The binder covered a surface of the glycine cleavage system H protein from Methylorubrum populi where hydrophobic side chains, mostly on strands, lie within a rim of acidic residues. All structures and binding outcomes here are predictions, with no measurement behind them.

Target: MLRFTDEHEWLRLDGDVATVGITAHAAEQLGDLVFVELPKVGVKLTKGEAAAVVESVKAASDVYAPLSGEVTEVNEAALSDPASVGADPQGAGWLYRLKLDDVSAMDALMDEAAYADFAK

Starting binder: SEEEARQRRMLRAMVREVIQVHVEEFDRWAREAGESVRGMIRRIDRRLERVARKFPEVRGPREVIANLHKNVLRHYAGLIEEVAREKGVSNN

Backbone model:
């Protein structure tokens, strides 16, 4: 199940763990990324809390926790090669994984069609 | 903790300074006639050594800077080649 936020994050759910990243729209707006900061594995995040940072030469953006949960994994390739995030932001360019406190909270987020309309 | 928040703040400040060094030196190099790409890179390298010393609180600052330096140069690679050709200078 794929969902989106108004802060331009995507979530893909597998069981009770969501994979989180920035949308293709956000990646296009930022340009080529040169730096990524990710949360530590094991930290607990609250919805809306700044979780990660992505930076291009021209701009930096916070990536907010889209839902509350615990960080279970981070994408080490994004740290060593930030350009890979922009190259495939909704696939190999994922940022971190979050074990959700409440899986049903996914239902309130935008689906792909709603996000496409929002991001116009 | 307060210490973790301070370390994150210092890391972000260092990252911005490294990026700014590249922006400034690329802009300077693009405007100046006759300077080689290698000359610009040597200036960047000298400035980045000073940045590393300014942020002793950052864990492994030289490793962070080295990775960031590589990524920023890769980002600029096509533009550097284009400008160098227009200026008639070495792309080294």
């Amino acid at each position: 199940m794929l969902r989106f936020t108004d802060e331009h994050e995507w979530l893909r759910l597998d069981g009770d763990v969501a994979t989180v990243g920035i949308t293709a729209h956000a990646a296009e707006q930022l340009g080529d990324l040169v730096f990524v900061e990710l949360p530590k594995v094991g930290v607990k995040l609250t919805k809306g809390e700044a979780a990660a940072v992505v930076e291009s030469v021209k701009a930096a953006s916070d990536v907010y926790a889209p839902l509350s949960g615990e960080v279970t994994e981070v994408n080490e390739a994004a740290l060593s090669d930030p350009a890979s995030v922009g190259a495939d932001p909704q696939g190999a360019g994922w940022l971190y994984r979050l074990k959700l406190d409440d899986v049903s909270a996914m239902d309130a987020l935008m689906d792909e069609a709603a996000y496409a309309d929002f991001a116009k | 903790s307060e210490e973790e928040a301070r370390q994150r703040r210092m890391l972000r400040a260092m990252v911005r300074e490294v990026i700014q060094v590249h922006v400034e030196e690329f802009d300077r190099w693009a405007r100046e006639a006759g300077e080689s790409v290698r000359g610009m890179i040597r200036r960047i390298d000298r400035r980045l050594e000073r940045v590393a010393r300014k942020f002793p609180e950052v864990r492994g600052p030289r490793e962070v800077i080295a990775n960031l330096h590589k990524n920023v140069l890769r980002h600029y690679a096509g533009l550097i080649e284009e400008v160098a050709r227009e200026k008639g200078v070495s792309n080294n």

The hydrophobic centre comprised target V34, F35, V53 and V57, and the rim D32, E37, E55, D62 and D81. Binder helix 1 laid L11, V15 and I19 across the centre, while R8, R12 and R16 paired with the acids. From helix 3, L68, N71 and V72 gathered around target V34, H75 and Y76 met V57, and R74 reached D81. Each variant was made from the best design so far, the working design, and compared with it.

## Glutamate at 75

The variant H75->E gave a large loss in predicted affinity and was discarded. On helix 3, the histidine had hydrogen-bonded to target D32 and rested against V57. With glutamate, the binder could not be placed reliably, so there were no new contacts to read. Losing the ring's fit and putting an acid beside D32 may both have hurt.

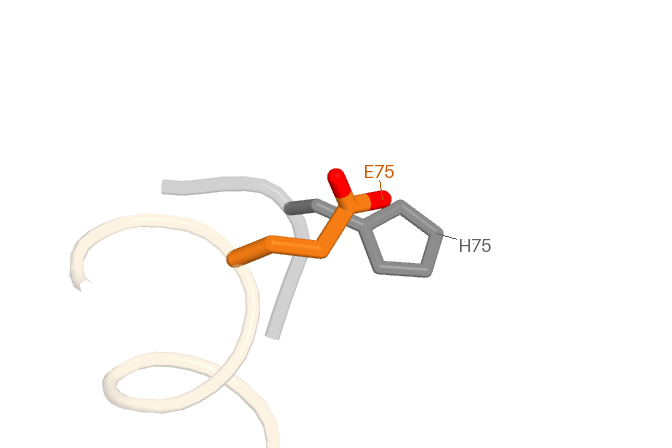
H75->E with the old binder laid onto the new pose, the old side chain gray and the new one orange; target residues, blue in close-ups, are too distant to appear here. Throughout, dashed lines are the polar contacts of just the one model drawn; the text counts only contacts that most of the models share.

## Serine at 56

The P56->S variant was modelled as a slightly stronger binder and became the working design. Neither residue at this loop position kept contact with the target. Serine may have let the backbone relax, but the interface offered no explanation.

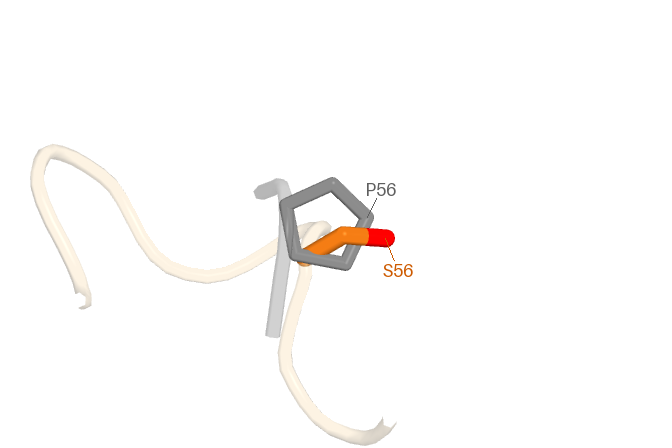
P56->S, with no target residue near enough to draw.

## Isoleucine at 72

By the model's account, V72->I likely had no effect on binding, and valine stayed. Both side chains leaned from helix 3 onto target V34, so the extra carbon apparently added little. Elsewhere, binder R12 traded its contact with target V53 for a salt bridge to E37.

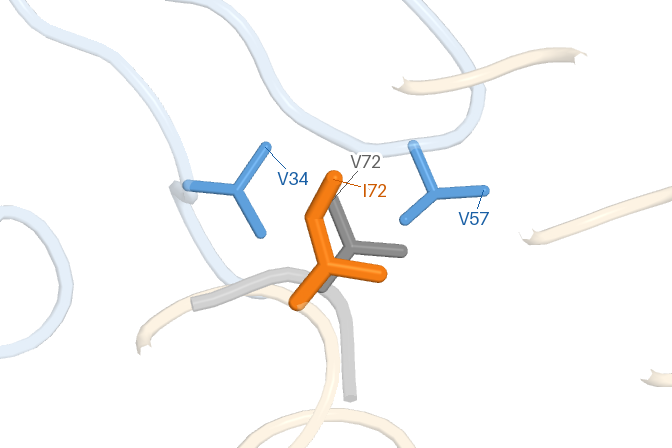
V72->I beside target V34 and V57.

## Lysine at 11

The mutation L11->K brought a slight gain in predicted affinity and was kept. Leucine on helix 1 had lain against target F35. Lysine preserved that contact, extended along E37 and formed a salt bridge with it. This seems a natural fit for the edge of a hydrophobic patch: the methylenes can cover the aromatic ring while the amine reaches the neighbouring acid.

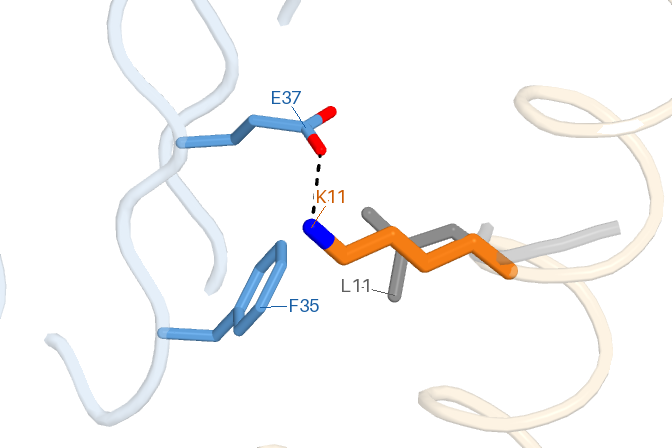
L11->K beside target F35 and E37.

## Positions 11, 12 and 74

Built from the working design, K11->R/R12->H/R74->N was predicted to bind neither more nor less strongly, and was set aside. Binder R11 kept the salt bridge to target E37 but left F35. H12 gave up the arginine's bridge to target D62, stayed on V53, picked up F35 and hydrogen-bonded to E37 and E55. On helix 3, N74 lost the pairing with target D81. Gains and losses may have cancelled, though their separate effects were unresolved.

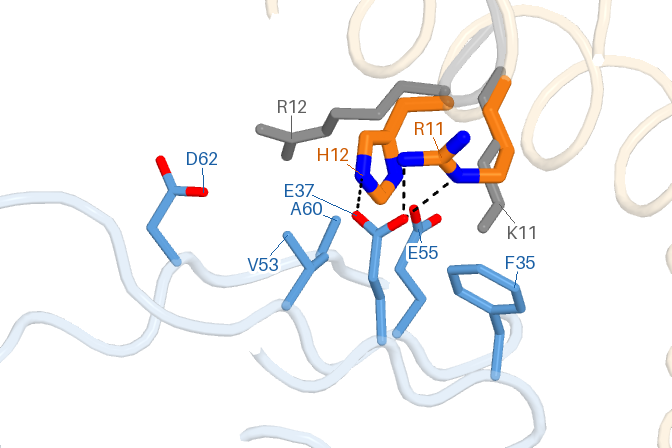
K11->R and R12->H among target F35, E37, V53, E55, A60 and D62.

## Positions 67, 74 and 78

The model indicated that N67->Q/R74->E/G78->E, all on helix 3, likely diminished binding, and none was kept. Binder N67 had hydrogen-bonded to the backbone of target L79, whereas the longer glutamine only grazed S80. The salt bridge to target D81 vanished, neither glutamate found a lasting partner, and binder N71 left target P82. New contacts from binder R16 and V23 to target V57 did not make up the difference. Adding negative charge near an acidic rim was a plausible cause, but no single mutation could be blamed.

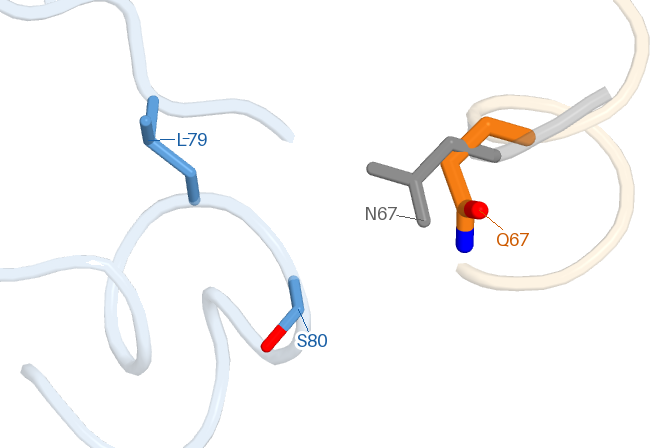
N67->Q beside target L79 and S80.

## Positions 2, 61 and 82

The variant E2->P/P61->A/E82->A showed a slight gain in computed affinity, and all three mutations were carried forward. None of these positions engaged the target before or after, and binder N71 actually lost its hydrogen bond to the backbone of target V34, so the contacts did not explain the gain. Proline is tolerated at the start of a helix, alanine favors helices, and removing two glutamates could ease repulsion from an acidic target. Any of these might have contributed.

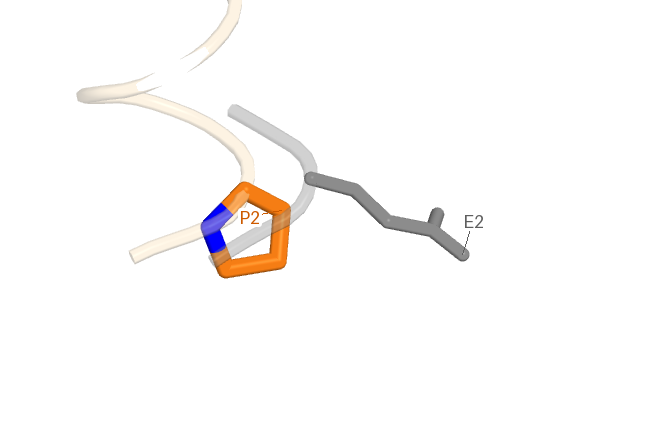
E2->P, with no target residue within drawing range.

## Leucine at 11

The reversion K11->L was modelled as about as strong a binder as the working design, which kept its lysine. Leucine touched both target F35 and E37 but could not form the salt bridge. Binder R8 paired with E37 instead, perhaps compensating, and I19 gained a contact with target E55.

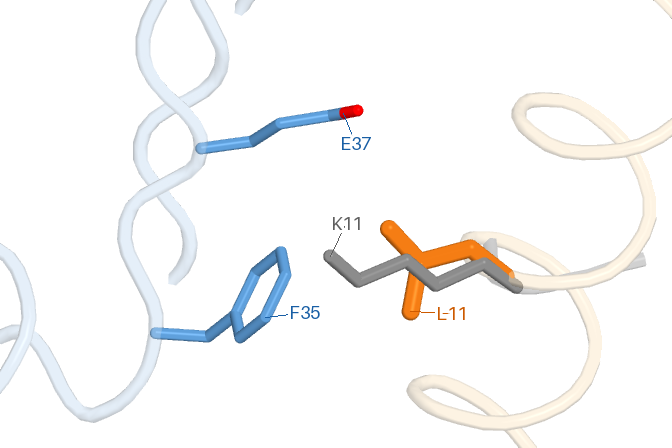
K11->L beside target F35 and E37.

## Positions 19, 64 and 67

According to the model, I19->Y/V64->M/N67->Y likely diminished binding severely, and it was dropped. Binder I19 had nestled from helix 1 against target V34 and V57. On helix 3, V64 had skimmed target F35, and N67 had held the backbone of L79. The variant yielded no trustworthy binding geometry. Bulky tyrosines may have crowded a close-fitting interface, although the three mutations could not be separated.

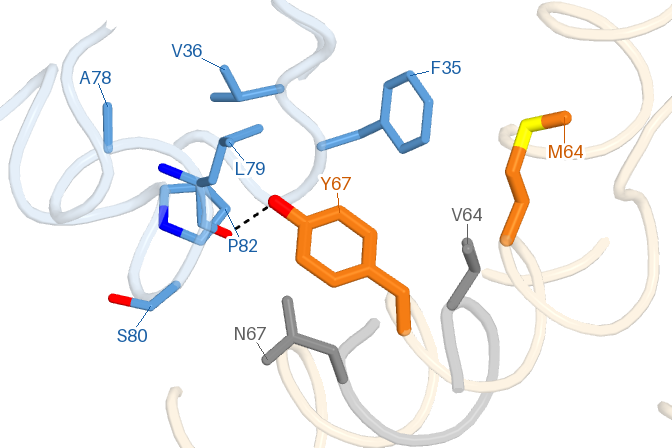
N67->Y and V64->M near target F35, V36, A78, L79, S80 and P82.

## Isoleucine at 64

The mutation V64->I left predicted affinity essentially level and was not adopted. Isoleucine brushed target F35 as lightly as valine had, so slightly more bulk at this edge of helix 3 did not appear to close the gap. Binder N67 also lost its hydrogen bond to the backbone of target L79.

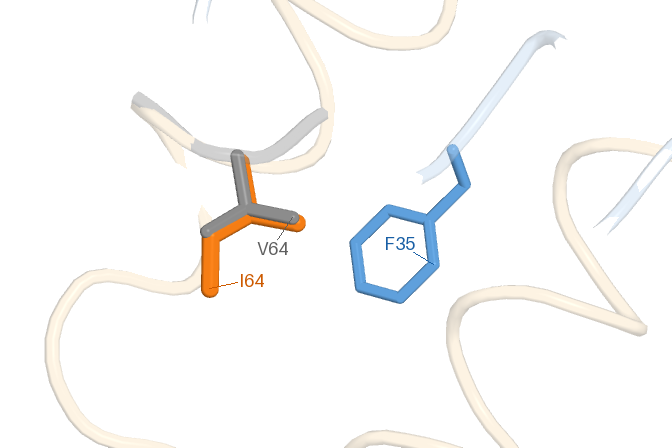
V64->I beside target F35.

## Glutamate at 28

The R28->E variant was computed to be neither the stronger nor the weaker binder, and arginine stayed. Neither residue at this helix 1 position had a persistent partner on the target, which probably explains why reversing the charge was tolerated. A salt bridge appeared between binder E4 and target K40, without evident benefit.

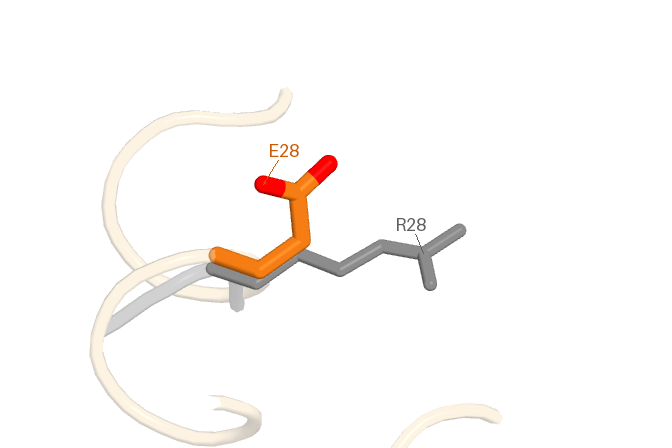
R28->E, with no target residue close enough to show.

## Valine at 26

The model suggested that F26->V likely enhanced binding slightly, and it joined the working design. This helix 1 position made no sustained contact with the target in either form. A smaller side chain may have adjusted how the binder's helices sat together, but the contacts were silent on the cause.

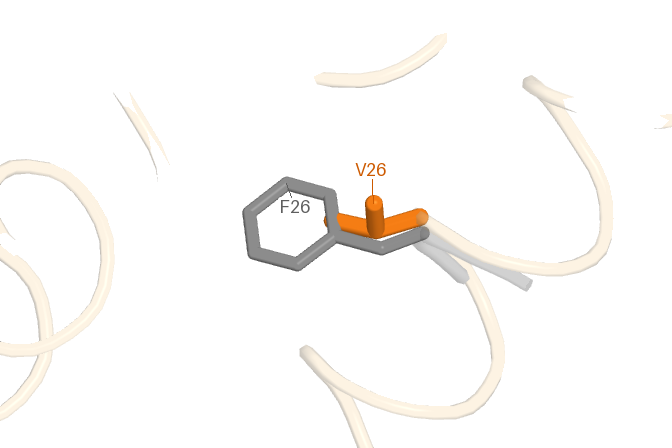
F26->V, with no target residue near enough to appear.

## Leucine at 11, with V26 present

Repeated on the updated working design, K11->L gave a loss in predicted affinity, so lysine stayed. Leucine held target F35 but lost E37. Binder R12 turned to E37, leaving target V53 and D62, and N67 released the backbone of target L79. New contacts from binder R8 to target E37 and from binder E4 to target K40 did not offset this. Across the three comparisons, lysine was predicted to match or beat leucine, by a margin that seemed to depend on how neighbouring residues rearranged.

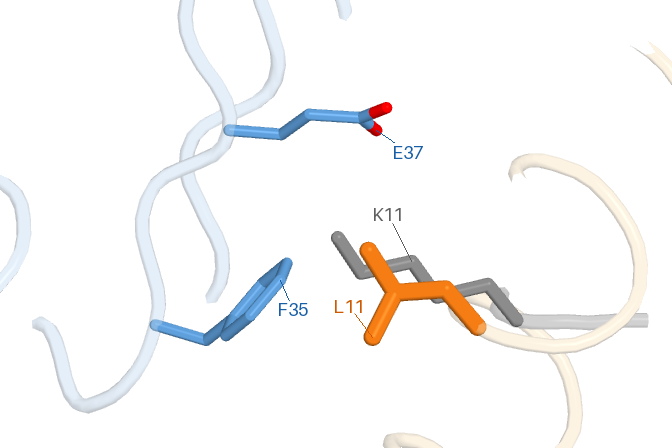
The repeated K11->L mutation beside target F35 and E37.

## Lysine at 74

The R74->K variant was modelled as binding about as well as the working design and was not kept. Lysine preserved the salt bridge from helix 3 to target D81, suggesting that either positive side chain could serve. Binder N71 also gained a hydrogen bond to the backbone of target S80.

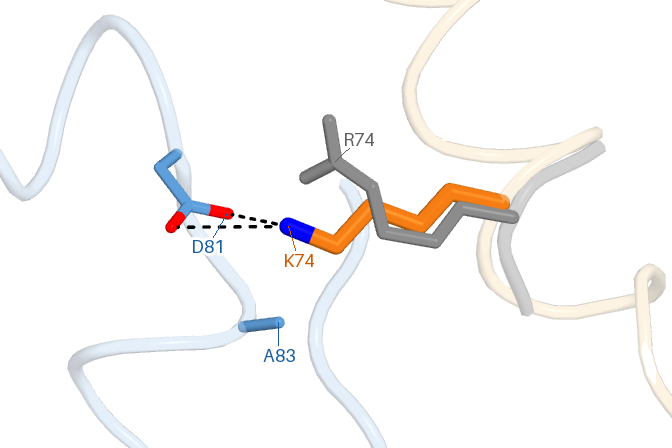
R74->K beside target D81 and A83.

## Positions 12, 71 and 72

In the model, R12->H/N71->Y/V72->I likely weakened binding greatly, and it was rejected. Binder H12 again exchanged the bridge to target D62 for contacts with F35, E37 and E55. Y71 kept the asparagine's contacts with target V34 and P82 and added hydrogen bonds to D81 and the backbone of A83. Binder V15 and R16 gained contacts too.

The rest of helix 3 loosened, however: L68 left target V34, I72 only grazed it, and N67 and R74 lost target L79 and D81. V72->I had been neutral alone and R12->H had appeared in a neutral combination, so suspicion fell on the tyrosine wedging the helix away, although it was never tested alone.

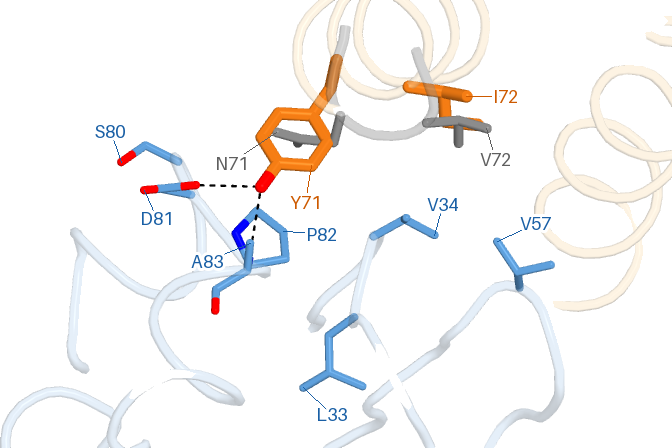
N71->Y and V72->I among target L33, V34, V57 and S80 to A83.

## Lysine at 75

The mutation H75->K produced a large loss in predicted affinity, and histidine stayed. Lysine replaced the hydrogen bond to target D32 with a salt bridge and still touched V34 and V57, but no longer lay against D32 as the ring had. Binder N71 slipped off target V34, and binder R59 came near the like-charged target K40. Since both glutamate and lysine fared badly, the site probably depended on the imidazole's shape and hydrogen-bond geometry, which a complementary charge could not replace.

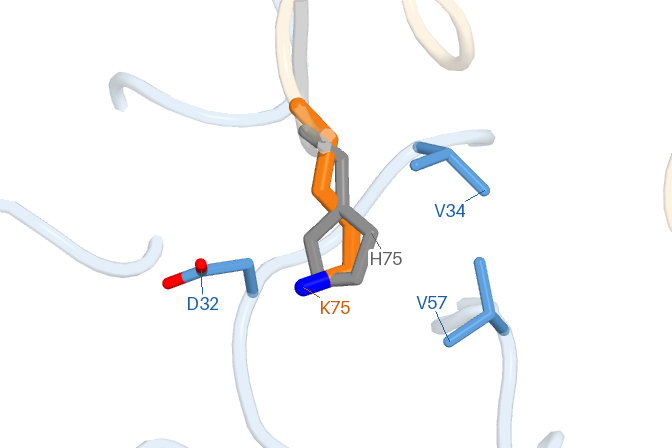
H75->K beside target D32, V34 and V57.

## The resulting design

The best design carried E2->P/L11->K/F26->V/P56->S/P61->A/E82->A. Its slight gains added up to far better predicted binding than the start, although only K11 among the new residues held a steady contact with the target.

Final binder: SPEEARQRRMKRAMVREVIQVHVEEVDRWAREAGESVRGMIRRIDRRLERVARKFSEVRGAREVIANLHKNVLRHYAGLIEAVAREKGVSNN

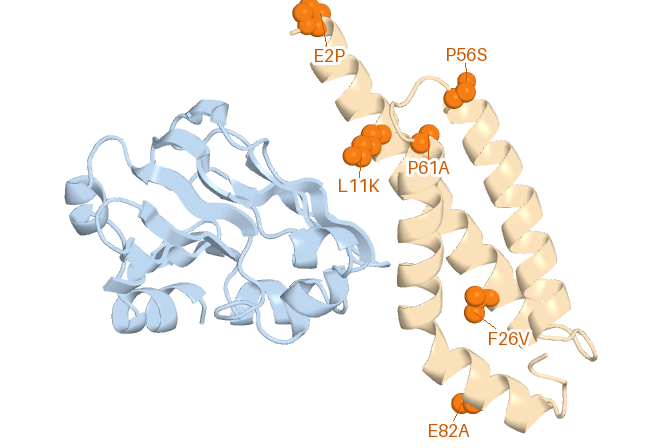
The whole final complex, with the target pale blue, the binder pale orange and side chains that differ from the start as orange spheres.

The predictions favored a binder that covered target V34, F35 and V57 with modestly sized hydrophobic side chains, here V15, I19, L68 and V72, and met the acidic rim with positive ones. Lysine at binder position 11 spanned target F35 and E37, arginine at 12 spanned V53 and D62, and either arginine or lysine at 74 paired with D81. On helix 3, they favored histidine at 75 against target D32, with compact asparagines at 67 and 71 by the L79 backbone and P82.

They argued against glutamate or lysine at binder position 75. Less certainly, because these came in combinations, they also disfavored tyrosine at 19, 67 or 71 and added acids at 74 and 78. New hydrogen bonds and salt bridges brought no predicted benefit in variants where helix 3 lost part of its hold on target V34.